The binder, a nanobody, covered a surface on a PemK/MazF family toxin from a type II toxin-antitoxin system of Terrabacteria. One part of that surface was a helix with small alanines beside exposed aromatic rings. The other was a loop that ran into a short acidic strand.

Target sequence: MTRGEIWLAEVGRKARPVLILTRREVIDVRRFVTVAEITTSIRGLAAEVELDHGELGLDRPSVVNCDGLHTVAHTSLTRRVGVVDGATMAAVCWAVSYALGC

Starting nanobody: QVQLVESGGGLVQAGGSLRLSCAASGSISGAYMLGWYRQAPGKQRELVAAIFLNGETAYADSVKGRFTLSRDNAKNTVYLQMNSLKPEDTAVYYCNVRRDSQYWGQGTQVTVSS

Predicted starting complex, target first:
Amino acid sequence: MTRGEIWLAEVGRKARPVLILTRREVIDVRRFVTVAEITTSIRGLAAEVELDHGELGLDRPSVVNCDGLHTVAHTSLTRRVGVVDGATMAAVCWAVSYALGC
Amino acid sequence: QVQLVESGGGLVQAGGSLRLSCAASGSISGAYMLGWYRQAPGKQRELVAAIFLNGETAYADSVKGRFTLSRDNAKNTVYLQMNSLKPEDTAVYYCNVRRDSQYWGQGTQVTVSS
Repeated sequence: MTRGEIWLAEVGRKARPVLILTRREVIDVRRFVTVAEITTSIRGLAAEVELDHGELGLDRPSVVNCDGLHTVAHTSLTRRVGVVDGATMAAVCWAVSYALGC
Repeated sequence: QVQLVESGGGLVQAGGSLRLSCAASGSISGAYMLGWYRQAPGKQRELVAAIFLNGETAYADSVKGRFTLSRDNAKNTVYLQMNSLKPEDTAVYYCNVRRDSQYWGQGTQVTVSS
């Protein structure tokens, strides 16, 4: 797994799509990875980044919710479903910085 | 609070050029992202080009080397210079500004004929 990939994550009773944010050089040395949730609950907030859901193996219009960051065990990530392009990943990085007040 | 109006769309032959403009009616100086999305018929909206708070730019792989995003702070305007246009660039192009919220224009049609 690497940064920019979309995986299904076991969170509670449901598998949910998440975007991997953790940088490549740390992924294999830490037990946990930080992810942004992907949601169909689109509100138009500043920290939402639109996805091309059809190209990413997602069933419905979706956004990366950069206000919804989670650190999860690697074993919580069950199946890779896609990867965002570099432009979208750049937008996500800036949206995360905005969401965190950095 | 911020209204965005796109212009510069139209019909052009493959290999041609267009320059899109996005004029903002409110301040965009605090925006962390200014950019262009496009939506082709039957497809989802995709990010085409963005400029960030530090001046860094990002482009979709499909447009790198052909499209150039720029801004004019004095005119409160963002531009997308589109060169070497292809039929697959046909889409409605939307301006997007991210500041305290997301702001979107109404879109401008770009049609590239073969």

All structures and binding effects described here were predictions from modelled interfaces, not measurements. Residues are numbered sequentially along each chain, without an antibody numbering scheme.

The target helix presented A87, A90, A91, W94, A95 and Y98, and the binder's CDR1 and CDR2 lay against it. CDR3 met the loop and strand from target G44 to E48, while the framework reached target A87, E50, D52 and H53. Each design was made from, and compared with, the best one so far, called the reference. At first this was the starting nanobody.

## Design 1: Y32I and Q102Y

Carrying Y32I and Q102Y, the binder was predicted to interact with the target more weakly than the reference did. In CDR1, Y32 had hydrogen-bonded to the backbone of target A46 and packed against target A46, W94, A95 and Y98, bridging loop and helix. In CDR3, Q102 had rested on target G44 and hydrogen-bonded to the backbone of target G44, L45 and E48.

Isoleucine lacks tyrosine's reach and hydroxyl, and tyrosine cannot reproduce glutamine's amide. Either change could have mattered, but the variant had no reliable pose in which to separate them.

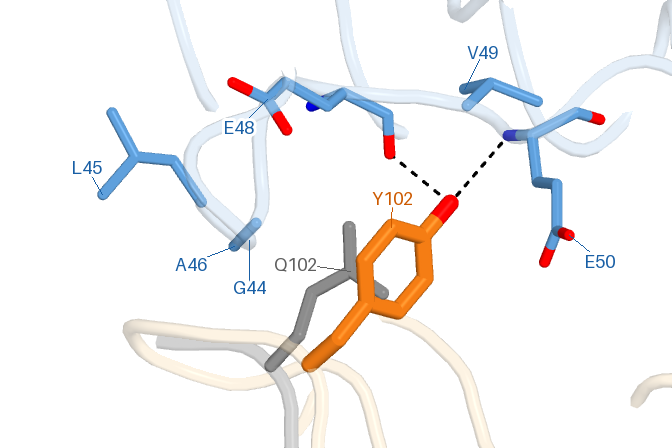
Q102Y beside target G44, L45, A46, E48, V49 and E50, with the old side chain gray, the new one orange and the target's residues blue. Throughout, dashed lines are the polar contacts of just the one model drawn; the text follows the consensus of the predictions, so the two can differ.

## Design 2: Q102H

The Q102H variant's predicted engagement with the target faded. No dependable placement emerged, so the new contacts were unknown. Histidine can form hydrogen bonds, but its rigid ring was probably a poor substitute for the flexible amide with which binder Q102 reached the backbone of the target loop.

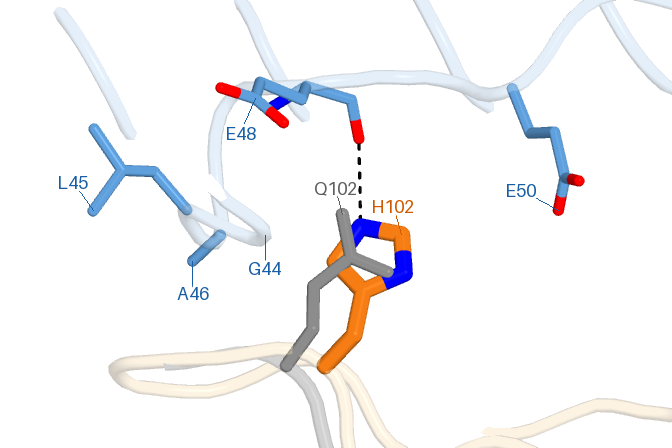
Q102H with target G44, L45, A46, E48 and E50.

## Design 3: R99P

For R99P, the model indicated essentially unaltered binding. Binder R99, in CDR3, had used its backbone to hydrogen-bond to target Y98. Proline, which has no backbone NH, packed against that tyrosine instead. Elsewhere, binder D61 gained contact with target D85, while binder Y32 lost its packing on target A46 and binder Q44 left target D52 and H53.

The arginine side chain therefore seemed dispensable. With no net gain, the reference stayed as it was.

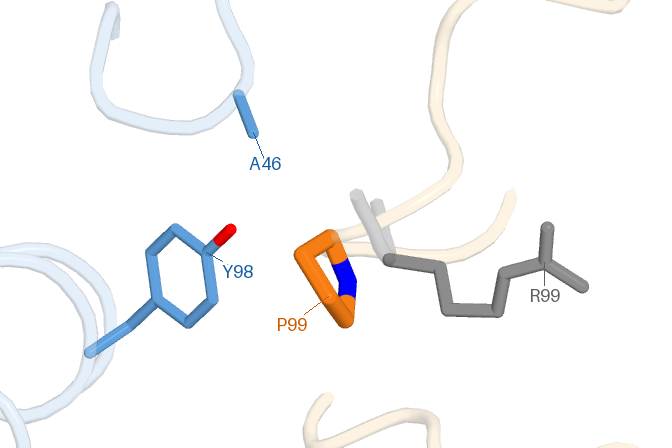
R99P with target A46 and Y98.

## Design 4: Y32P and R99I

With Y32P and R99I, the binder formed a far weaker predicted interaction than the reference, and it could not be placed with confidence. Proline removed the ring and hydroxyl that had linked target A46 to the helix, and it would also constrain the CDR1 backbone. Isoleucine could in principle keep the backbone bond from binder position 99 to target Y98. The loss of Y32 was thus the likelier cause, although the pair did not prove it.

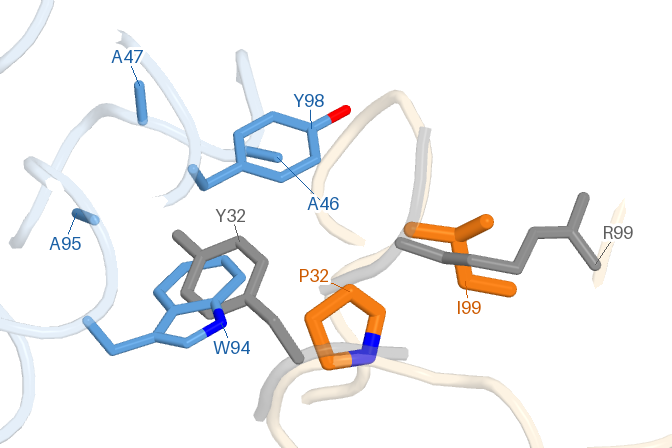
Y32P and R99I with target A46, A47, W94, A95 and Y98.

## Design 5: N54G and R98E

Modelled engagement fell sharply in the variant with N54G and R98E. Binder N54, in CDR2, had packed on target W94, and binder R98, in CDR3, had hydrogen-bonded to the backbone of target E48. No credible pose remained.

Glycine removed a packing side chain, and glutamate brought negative charge toward target E48 and E50. Repulsion was a plausible explanation, but neither mutation was tested alone.

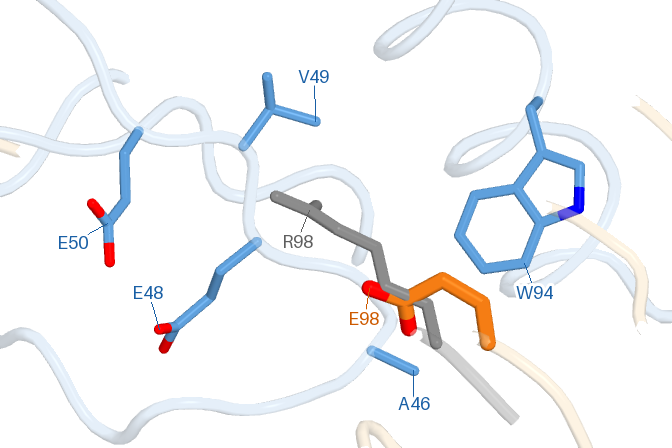
R98E with target A46, E48, V49, E50 and W94.

## Design 6: F52N

The prediction for F52N was improved binding. Binder F52, in CDR2, had packed against target A90, A91 and W94, whereas asparagine touched only W94. The neighbours shifted too: binder M33 gained contact with W94, and binder L53 and N54 lost it.

Giving up hydrophobic contact would usually be costly. Here the smaller side chain may have let the target tryptophan settle against a better arrangement of binder residues. F52N was carried forward in the new reference.

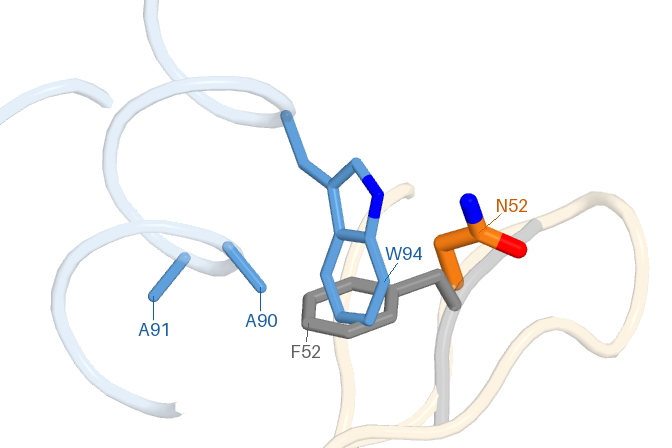
F52N with target A90, A91 and W94.

## Design 7: Q102H

Carrying Q102H on the F52N background, the binder was expected to hold the target less firmly than the reference. This time the contacts could be read. Histidine still packed on target G44, but the hydrogen bonds to the backbone of target G44, L45 and E48 were gone. Filling the site was evidently not enough without suitable hydrogen-bond geometry.

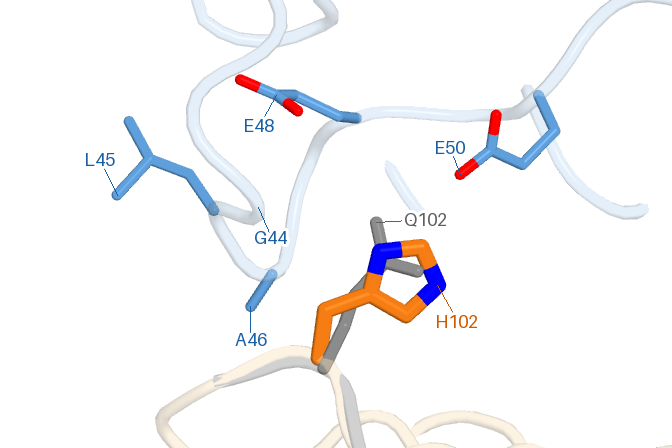
Q102H with target G44, L45, A46, E48 and E50.

## Design 8: N52D

The N52D variant's computed engagement with the target weakened. Aspartate kept the packing that binder N52 had made on target W94 and even added a hydrogen bond to it, so the contacts alone did not explain the loss. The two side chains are nearly the same size, which pointed to charge. Stripping water from a carboxylate beside a largely nonpolar helix may have cost more than the new bond returned.

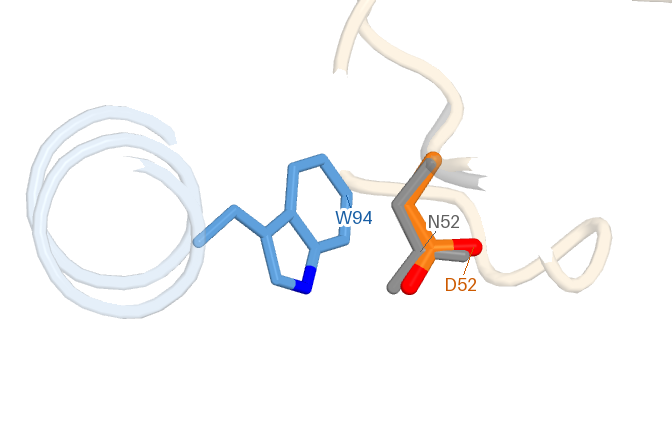
N52D with target W94.

## Design 9: Y32D and A58L

Modelling of Y32D with A58L pointed to severely impaired binding, with no trustworthy pose. Aspartate put a short, charged group where binder Y32 had lain against target A46, W94, A95 and Y98. Leucine added bulk in CDR2, where binder A58 already touched target A87.

Lost aromatic packing and crowding were both plausible. Every replacement of Y32 had accompanied a predicted loss, though always with a second mutation present.

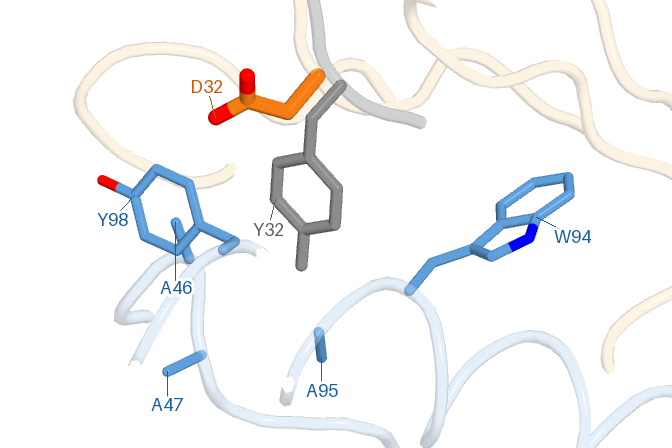
Y32D with target A46, A47, W94, A95 and Y98.

## Design 10: A50V and R99I

Carrying A50V and R99I, the binder formed a stronger predicted interaction than the reference. Binder A50, in CDR2, had only grazed target W94, and valine now packed against it. Binder I99 kept the backbone hydrogen bond to target Y98. In addition, binder E56 came to rest on W94, and binder R98 gained a hydrogen bond to the backbone of target A46.

Valine's extra methyl groups may have filled a gap beside the tryptophan, but the credit could not be divided between the mutations. Both entered the reference. The result also strengthened the suspicion that Y32P had driven the loss in design 4.

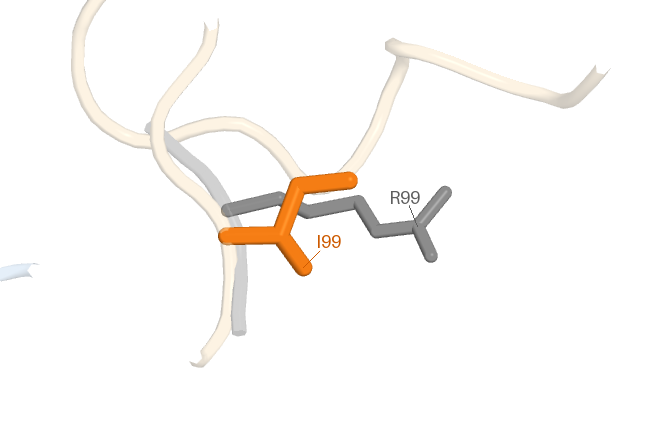
R99I, with no target residue close enough to be drawn.

## Design 11: T57Y and S101G

With T57Y and S101G, the variant's predicted engagement declined. At binder position 57, in CDR2, tyrosine merely brushed target W94, just as threonine had. In CDR3, S101 had hydrogen-bonded to the backbone of target G44, whereas glycine lay only loosely against target G44 and A46. The missing bond and a more flexible loop could account for the decline, although a cost from the tyrosine was not excluded.

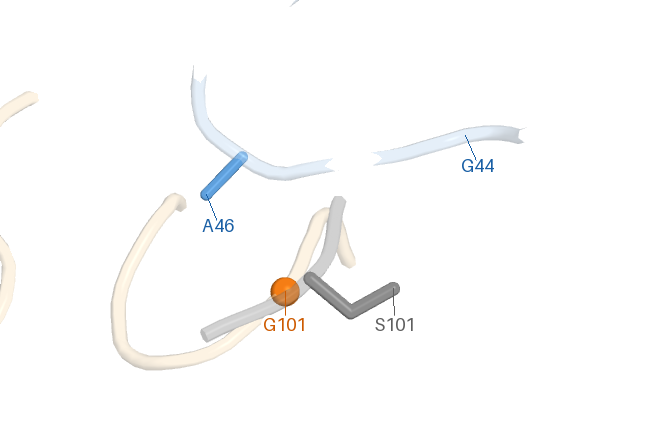
S101G with target G44 and A46.

## Design 12: N52L

The model's result for N52L was greatly impaired binding. Leucine packed on target W94 as asparagine had, but binder Y32 lost its own contact with that ring. The bulkier, branched side chain may have disturbed the fit around the tryptophan. Together with phenylalanine and aspartate, it suggested that binder position 52 was best served by something small, polar and uncharged.

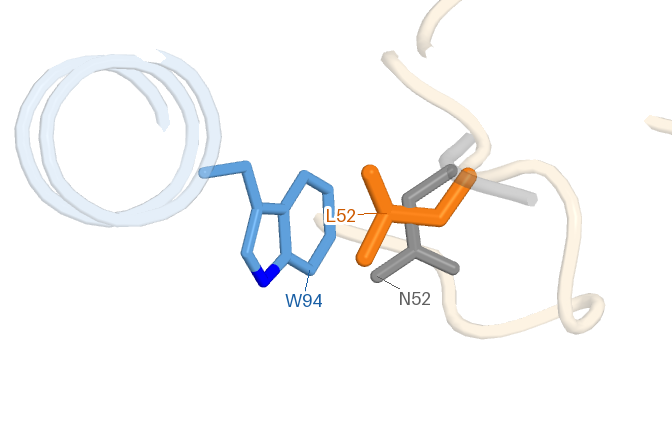
N52L with target W94.

## Design 13: Q102H

Carrying Q102H alongside A50V, F52N and R99I, the binder again had a weaker predicted interaction than the reference. Histidine kept the hydrogen bonds to the backbone of target G44 and E48, lost the one to L45, and shifted its packing from G44 to A46. Binder R98 also lost its bond to target A46.

New hydrogen bonds ran from binder Q44 to the backbone of target H53 and G54, and between the backbones of binder D100 and target A46. They apparently did not compensate, and glutamine remained preferred on every background tested.

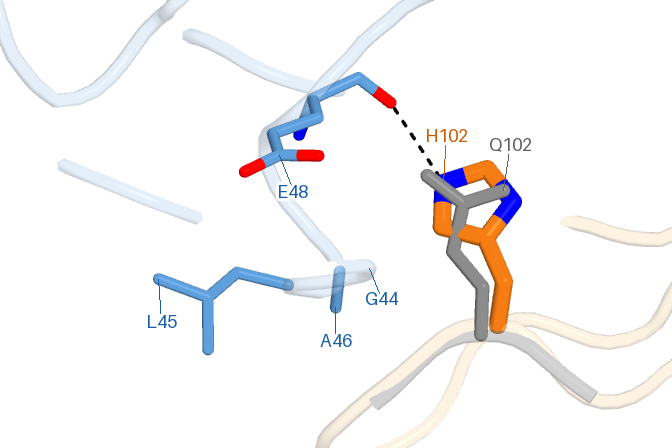
Q102H with target G44, L45, A46 and E48.

## Design 14: R98V

The R98V variant's modelled engagement with the target intensified. Binder R98 had hydrogen-bonded to the backbone of target A46 and E48. Valine gave up those bonds and simply packed against A46.

A long, charged side chain pays for losing both water and mobility at an interface, so a compact nonpolar contact may have been the better bargain. This reading also fitted the loss seen with glutamate in design 5. R98V was kept in the reference.

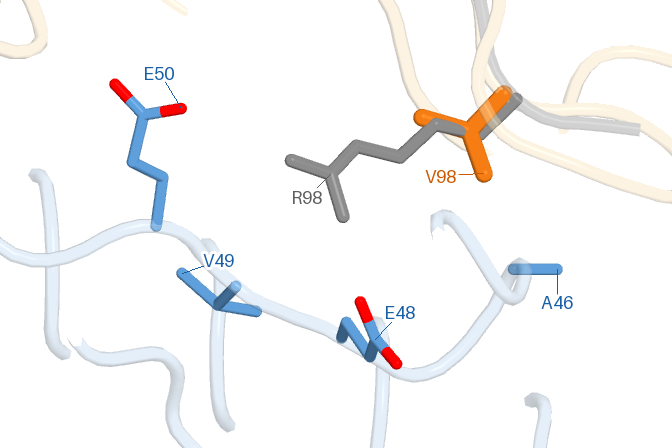
R98V with target A46, E48, V49 and E50.

## Design 15: S101T

For S101T, the model showed little change in binding. In the current reference, binder S101 only skimmed target G44, L45 and A46. Threonine made a hydrogen bond to the backbone of target G44, but perhaps this mostly replaced a bond to water. Either hydroxyl side chain seemed acceptable, and serine was retained.

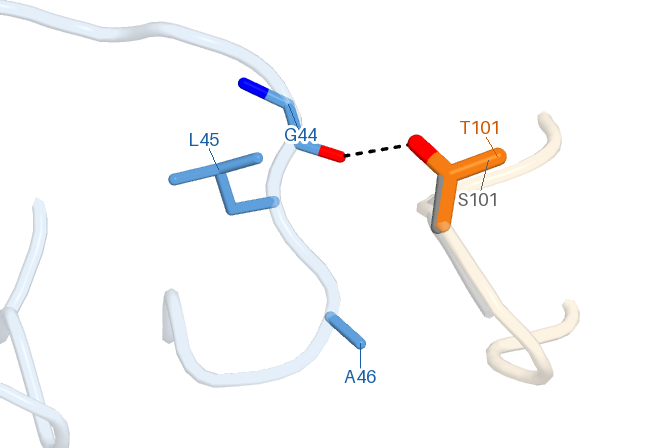
S101T with target G44, L45 and A46.

## Design 16: E56D

Carrying E56D, the binder formed a predicted interaction that roughly matched the reference. Both acids packed against target W94 from CDR2, so shortening the side chain preserved the charge and the contact. Length appeared to matter little here, and the mutation was not adopted.

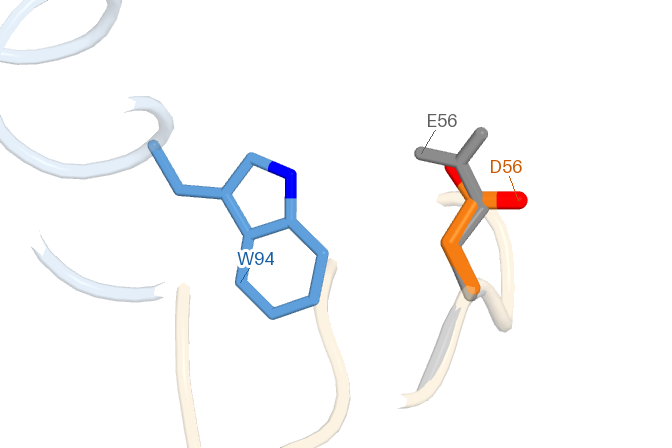
E56D with target W94.

## The final design and its target

The best design overall was design 14, which combined A50V, F52N, R98V and R99I. Its modelled interface was confident, and its predicted binding was far better than that of the starting nanobody.

Final nanobody: QVQLVESGGGLVQAGGSLRLSCAASGSISGAYMLGWYRQAPGKQRELVAVINLNGETAYADSVKGRFTLSRDNAKNTVYLQMNSLKPEDTAVYYCNVVIDSQYWGQGTQVTVSS

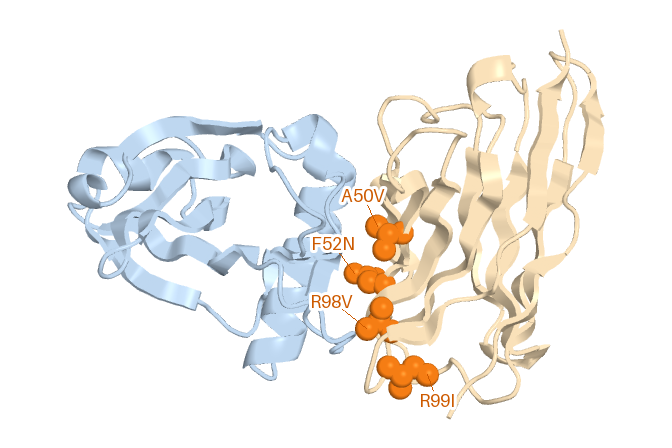
The whole final complex, with the target pale blue, the binder pale orange and the side chains that differ from the start as orange spheres.

On the helix, the predictions favored a close fit around target W94, supplied by binder Y32, M33, V50, N52 and E56. They supported keeping tyrosine at binder position 32 to bridge helix and loop, a small neutral amide at 52 and, less certainly, a modest hydrophobic side chain at 50. Either acid served at 56.

Along the target loop, they favored glutamine at binder position 102 to bond with exposed backbone, and a compact nonpolar residue at 98 against target A46. Binder position 99 met target Y98 through its backbone and tolerated varied side chains, while 101 accepted serine or threonine. The framework completed the site, with binder L47 on target A87, binder Q44 on target H53, and binder W104 and a salt bridge from binder R45 at target E50. Binder E46 remained near the like-charged target D52, an untested opportunity.

The predictions argued against histidine at binder position 102, and against aspartate or large hydrophobic residues at 52. On the weaker evidence of paired mutations, they also discouraged replacing Y32, or placing tyrosine at 102, glutamate at 98 or glycine at 101. Overall, they favored side chains that fitted their surroundings over those that merely added contacts.